Designing a nanobody against a DUF503 domain-containing protein

The target is a DUF503 domain-containing protein from Chloroflexota.

Target sequence: MIVSVCKLFLILPSRSLKDKRRIVRSLTEKAASRFRISVSEVDSNDVPAAAVIGMSSVSSESRHANSIIDRAIEFIQAERPDIEMMDVERETLTGF

Starting nanobody, numbered sequentially along the chain: EVQLVESGGGLVQAGGSLRLSCVASGITLSNKLNAWYRQPPGNERDWVATIFRDRTFYADSVKGRFTVSRDNAKNTLYLQMNSLEPEDTATYYCWDFELDIWGQGTLVTVSS

In silico complex, binder last:
Amino acid sequence: MIVSVCKLFLILPSRSLKDKRRIVRSLTEKAASRFRISVSEVDSNDVPAAAVIGMSSVSSESRHANSIIDRAIEFIQAERPDIEMMDVERETLTGF
Amino acid sequence: EVQLVESGGGLVQAGGSLRLSCVASGITLSNKLNAWYRQPPGNERDWVATIFRDRTFYADSVKGRFTVSRDNAKNTLYLQMNSLEPEDTATYYCWDFELDIWGQGTLVTVSS
């Protein structure tokens, strides 16, 4: 069993905490639905302008699990081109 | 080694002013996302203010009274606190988004 995980460090065009939460909820719900993966804001840093999004996919093959995460990242950038992606941390978990 | 060190806290009467400093070492603050948080006695840590590039953001409870700024030459984040109220009594922390690191905090006590 292979699990592909990532953390996305995002800078948002939000002007308030309410605006940030709306943007993050929309992105996470759409990505989770589109790719059938787990997507969530993973650090409770209640600040405007920033979010950390966690994503995970499961497969029997690491190439497939990683490909789903790659496509989800591309989807987020295409859905919100006004978001800046500062950093991406990734890991492939094996041995399950 | 990366570190954030807050200073400038103290005892002040209601209506007074304080300026907090957060000096960074091992990281350059210029154009980074940094925030001030506060933890009132016996309560959870609350967001106060954020600075990113030329954008600033404030919690509703401090808007118009507090100003966050940065001096890039001194690698220092500031929080100017005016019209202080007893409800502002807390330990104040600075925070860096990218590294998810915190300072040790500086205590602000506002008496009536």

All structures and binding effects described here are computed predictions, not experimental measurements.

Round 1. The CDR3 swaps E98R and D100N are together predicted to be strongly beneficial. The binder's Glu98 only rests against target Met86, whereas Arg98 also reaches Phe9 and forms salt bridges with Asp87 and Glu89. Asn100 removes a negative charge that sat close to the target's Asp43. Both swaps plausibly suit this acidic surface, though their shares cannot be separated. The pair is carried forward in the incumbent, the best design so far.

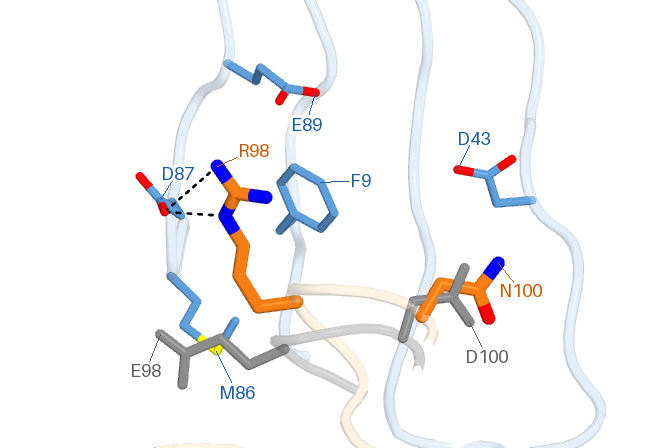
E98R and D100N near target Phe9, Asp43, Met86, Asp87 and Glu89, with old side chains gray, new ones orange and target residues blue. Each close-up shows one of several predicted models, with close polar atoms joined by dashes; the discussion ignores those that don't recur across predictions.

Round 2. L33F, in CDR1, ranks worse than the incumbent. The binder's Leu33 lies against target Ile11 and Ala50, and the larger ring adds Val47 and Ala49. The extra contact brings no advantage, for reasons the contacts do not reveal, and Leu33 stays.

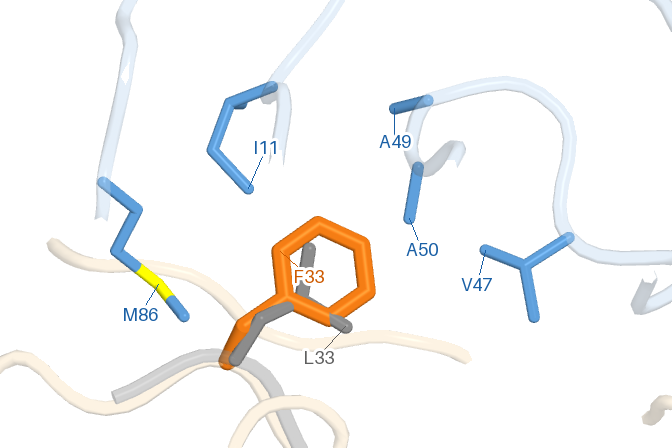
L33F beside target Ile11, Val47, Ala49 and Ala50.

Round 3. R98K is predicted to be highly deleterious. Lysine keeps arginine's contacts, including the salt bridges to target Asp87 and Glu89, so lost partners do not explain the drop. Arginine's broad, flat guanidinium group may engage the carboxylates better than a compact amine does. Arg98 is retained.

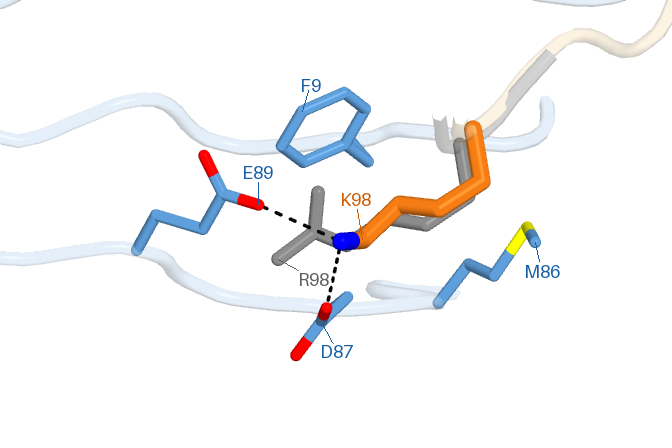
R98K with target Phe9, Met86, Asp87 and Glu89.

Round 4. R53M in CDR2, combined with N100F, ranks far worse. Methionine cannot reproduce the salt bridge from the binder's Arg53 to target Glu84, and phenylalanine puts a hydrophobic ring where Asn100 grazed target Asp43. The variant cannot be placed reliably on the target, so these explanations are tentative. Neither swap is kept.

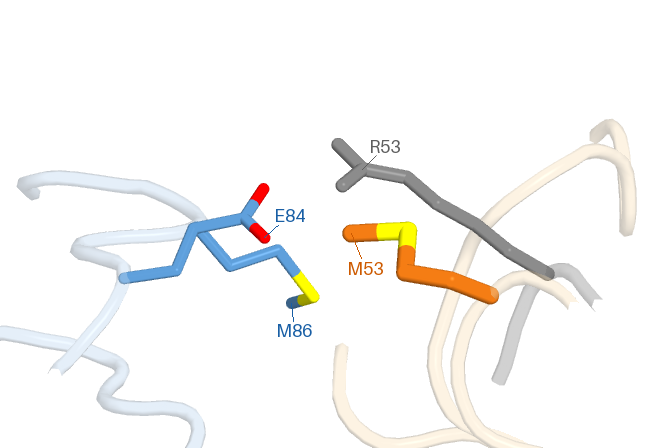
R53M near target Glu84 and Met86, with the variant laid onto the earlier design's pose.

Round 5. R53N with R98Q is predicted to be severely damaging, and the incumbent stands. Again the model finds no dependable binding arrangement. Both amides are polar but uncharged, so the likely cost is the combined loss of salt bridges to target Glu84, Asp87 and Glu89.

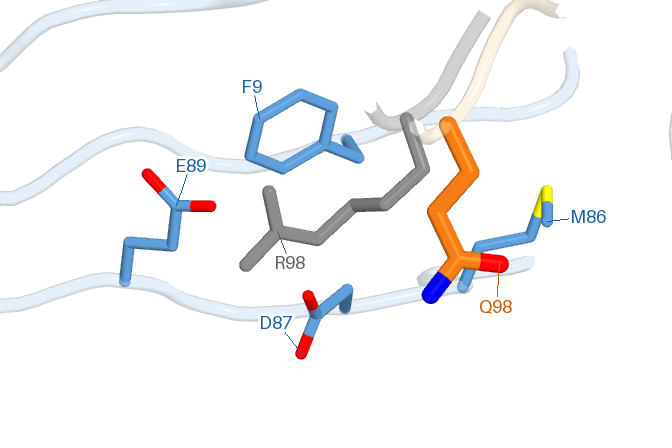
R98Q near target Phe9, Met86, Asp87 and Glu89.

Round 6. F57Q, in CDR2, is predicted to be advantageous. The binder's Phe57 leans on target Ala49, while Gln57 instead hydrogen-bonds to the backbone of Ser14. The binder also regains contacts lost in round 1, from Leu33 to target Ala49 and from Arg55 to the Leu12 backbone. A polar side chain seems to suit this loop's accessible backbone, and Gln57 joins the incumbent.

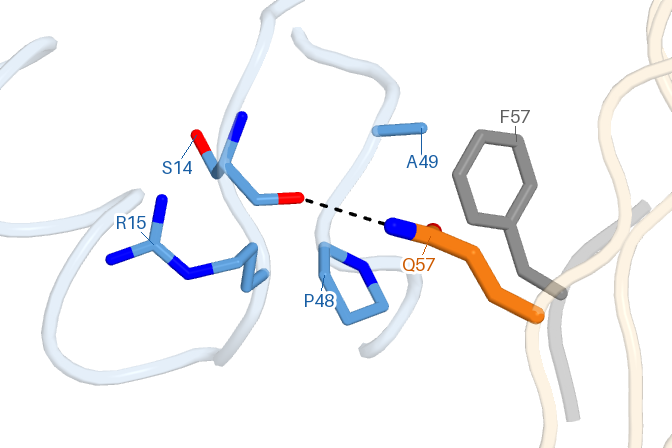
F57Q beside target Ser14, Arg15, Pro48 and Ala49.

Round 7. Pairing N31T with R98F ranks much worse, so both are dropped. In CDR1, the binder's residue 31 only brushes target Met86, whether asparagine or threonine. Phe98 still touches target Phe9 and Asp87 but forms no salt bridges. That loss is the likelier cause, although the swaps are not tested separately.

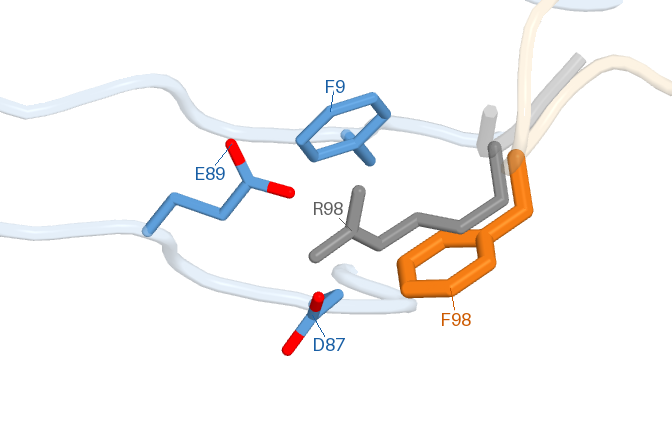
R98F with target Phe9, Asp87 and Glu89.

Round 8. R53K plus F97G is predicted to be strongly deleterious and is discarded. In CDR3, the binder's Phe97 fills a hydrophobic patch made of target Phe9, Ile11, Ala50, Ala51, Val52 and Met86. Glycine has no side chain to put there, which could outweigh keeping a positive charge at position 53. With no trustworthy pose for the variant, the effect of lysine remains unknown.

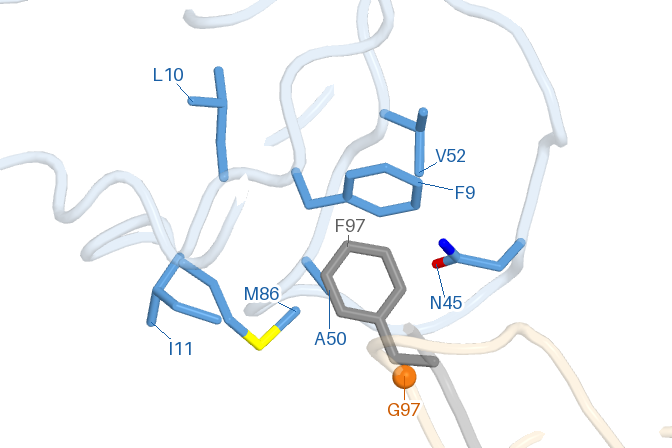
F97G amid target Phe9, Leu10, Ile11, Ala50, Val52 and Met86.

Round 9. R53L and F97W together rank far below the incumbent, which is unchanged. Trp97 covers the same target patch and adds Leu10, but the binder's Leu33 loses target Ala49 and Ala50. Leu53 makes no lasting contact, and the binder's Arg55 takes over the salt bridge to target Glu84. The bulkier ring may displace its neighbours, or the substitute bridge may be a poor one.

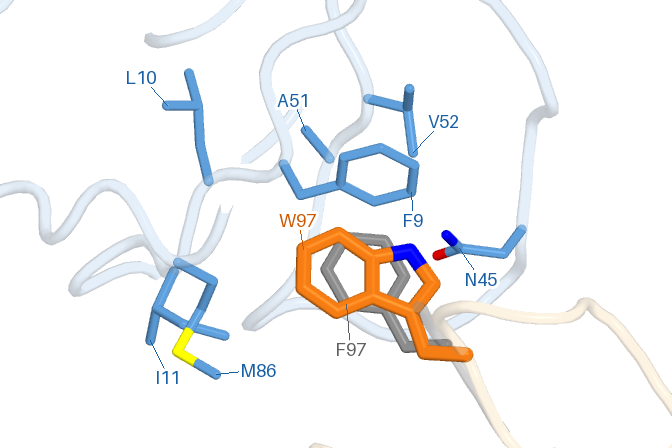
F97W among target Phe9, Leu10, Ile11, Ala51, Val52 and Met86.

Round 10. F97I with N100H is predicted to be very damaging. Ile97 holds on to target Phe9, Val52 and Met86 but no longer reaches Ile11, Ala50 or Ala51. His100 gains a hydrogen bond to target Asp43, while the binder's Arg55 and Gln57 lose theirs to the target backbone. Hydrophobicity without the ring's reach appears insufficient at position 97, and the pair is set aside.

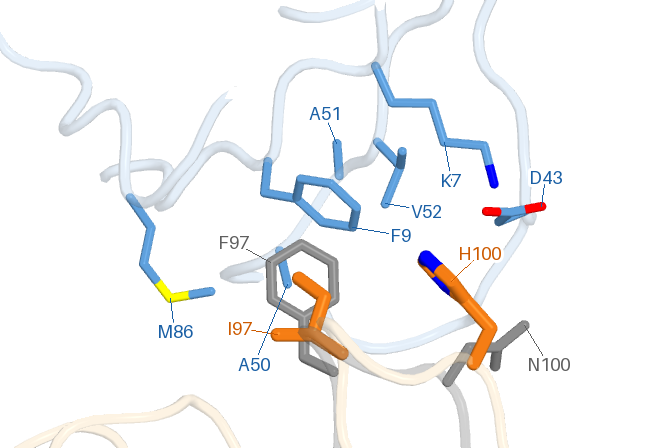
F97I and N100H near target Phe9, Asp43, Ala50, Ala51, Val52 and Met86.

Round 11. L33F, now in a binder carrying Gln57, is predicted to be neutral. The ring adds target Val47 and Met86 to leucine's contacts. However, the binder's Thr50 and Trp95 lose Val47, and Arg55 loses its bond to the target's Leu12 backbone. Gains and losses may simply cancel, and the incumbent keeps Leu33.

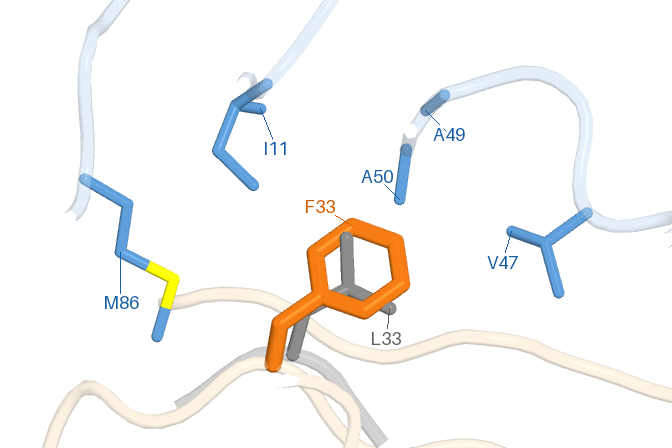
L33F beside target Ile11, Val47, Ala49, Ala50 and Met86.

Round 12. The combination of F97Y and R98A ranks far worse and is not adopted. Tyr97 hydrogen-bonds to the backbone of target Leu10 and Ala51 but gives up Met86. Ala98 is too short for more than a glancing contact and cannot pair with target Asp87 or Glu89. Since even lysine fares badly at position 98, losing arginine could account for the result, leaving tyrosine's own effect uncertain.

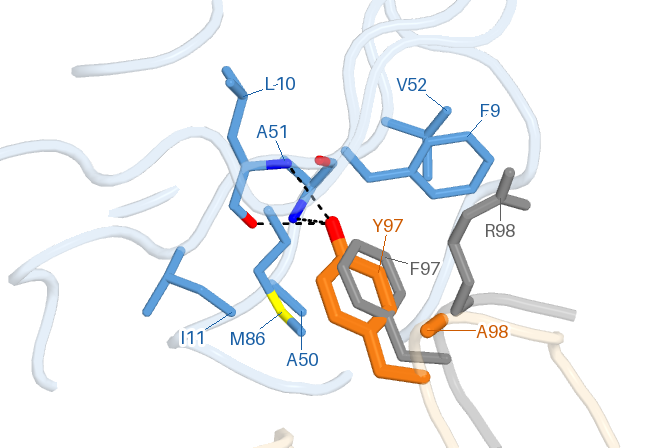
F97Y and R98A near target Phe9, Leu10, Ile11, Ala50, Ala51, Val52 and Met86.

Round 13. K32R in CDR1 and F52Y in CDR2 are jointly predicted to be beneficial. Tyr52 keeps phenylalanine's contacts with target Ile11 and Glu84 and adds a hydrogen bond to Glu84. Arg32 has no stable partner, whereas Lys32 touched target Met86. The new hydroxyl is the more visible explanation, but neither swap is isolated. Both enter the incumbent.

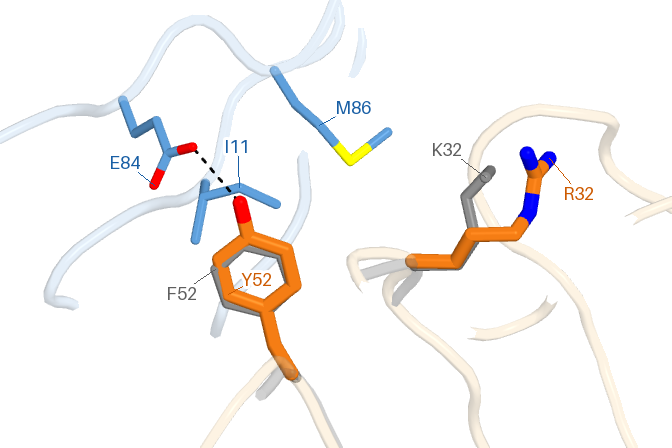
F52Y and K32R near target Ile11, Glu84 and Met86.

Round 14. Y52H with W95G is predicted to be highly deleterious. His52 still meets target Ile11 but loses Glu84. In CDR3, glycine removes the large ring that lay across target Asn45 and Val47. The binder's Tyr37 and Trp102 pick up Asn45, apparently without making up for these losses, so Tyr52 and Trp95 remain.

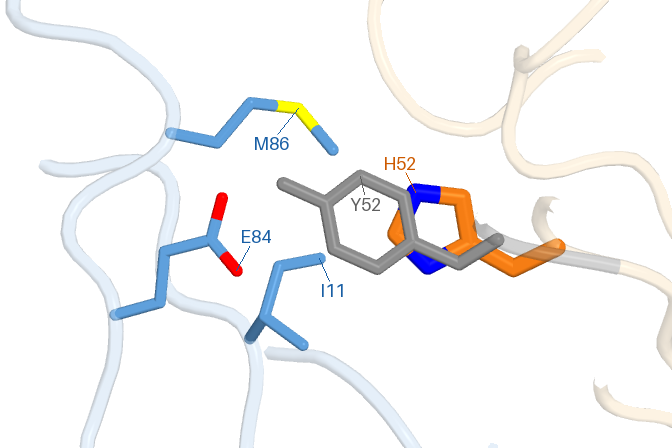
Y52H with target Ile11, Glu84 and Met86.

Round 15. R53Y together with R98G ranks much worse, leaving the incumbent in place. Neither new residue engages the target consistently, and the arginines' salt bridges to target Glu84, Asp87 and Glu89 disappear. As in round 5, the result suggests that this acidic stretch needs positively charged partners.

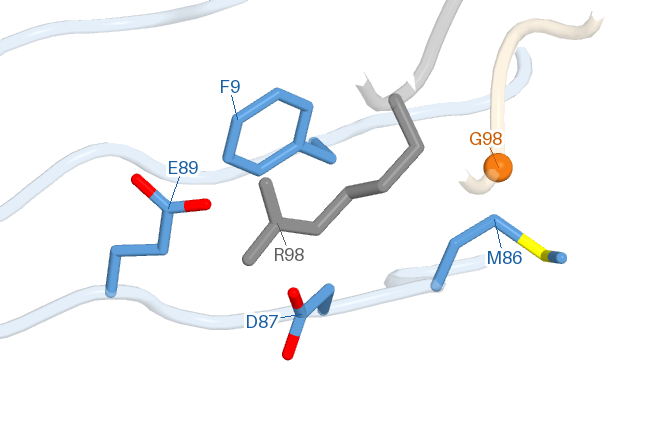
R98G near target Phe9, Met86, Asp87 and Glu89.

Round 16. L33M plus Y52V is predicted to be damaging and is not kept. Met33 preserves leucine's contacts and adds target Ala49. The short Val52 hardly reaches target Ile11 and loses Glu84 entirely, and the binder's Phe97 also slips off Ile11. Thinner coverage of Ile11 and the missing hydrogen bond are plausible causes.

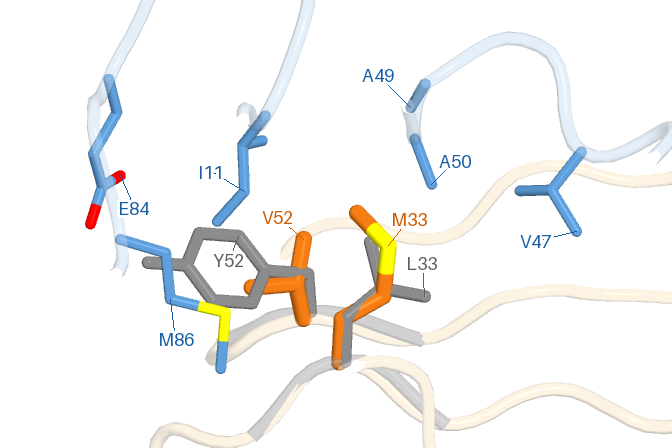
L33M and Y52V near target Ile11, Ala49, Ala50 and Glu84.

Round 17. L33F with F97T ranks far worse, and the incumbent holds. Phe33 again spreads onto target Val47 and Ala49, but the small, polar Thr97 only skims Phe9, Val52 and Met86. L33F alone did less harm or none in earlier designs, which points to the vacated hydrophobic patch as the main cost.

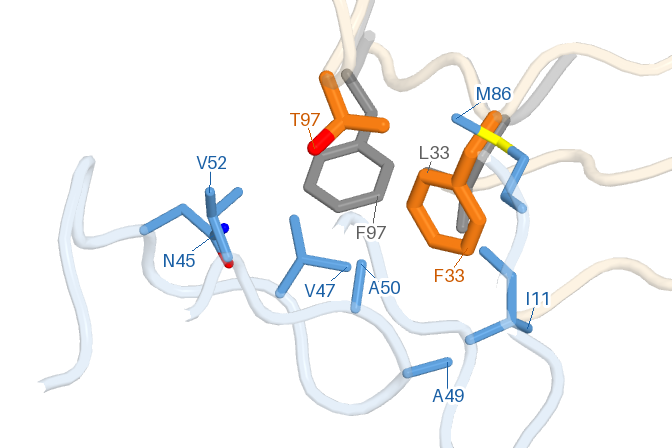
F97T and L33F near target Ile11, Val47, Ala49, Ala50, Val52 and Met86.

The best design overall is the incumbent from round 13, carrying K32R, F52Y, F57Q, E98R and D100N. It ranks far better than the starting nanobody, and its interface is predicted with confidence.

Final sequence: EVQLVESGGGLVQAGGSLRLSCVASGITLSNRLNAWYRQPPGNERDWVATIYRDRTQYADSVKGRFTVSRDNAKNTLYLQMNSLEPEDTATYYCWDFRLNIWGQGTLVTVSS

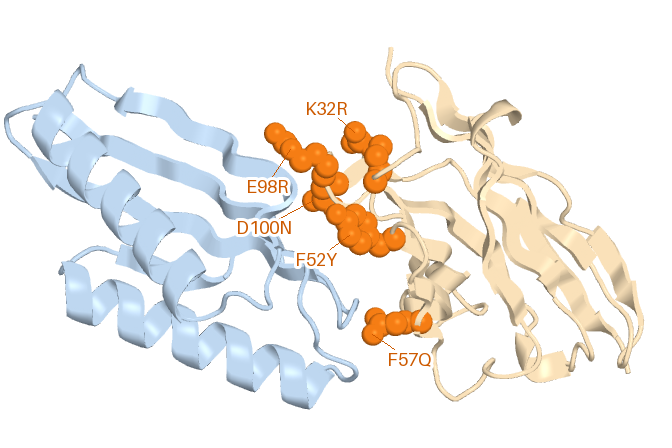
The final complex, with the target pale blue, the binder pale orange and side chains that differ from the start as orange spheres.

Against this target, the predictions favor a hydrophobic centre flanked by positive charge. The binder's Phe97 covers the patch around target Phe9, Ile11, Val52 and Met86, supported by Leu33 on Ile11 and Ala50. The binder's Tyr37, Trp47, Thr50 and Trp95 gather around target Val47. On the acidic side, the preferred binder residues are Arg98 for target Asp87 and Glu89, Arg53 and Tyr52 for Glu84, and a neutral Asn100 near Asp43. The binder's Arg55 and Gln57 supply hydrogen bonds to the target backbone at Leu12 and Ser14.

The predictions argue against acidic residues at binder positions 98 and 100, and against replacing Arg98 even with lysine. Every variant that replaces Arg53, Trp95 or Phe97, or shrinks Tyr52, also ranks worse, although each carries a second swap. Extra bulk at position 33 brings no predicted gain despite touching more of the target.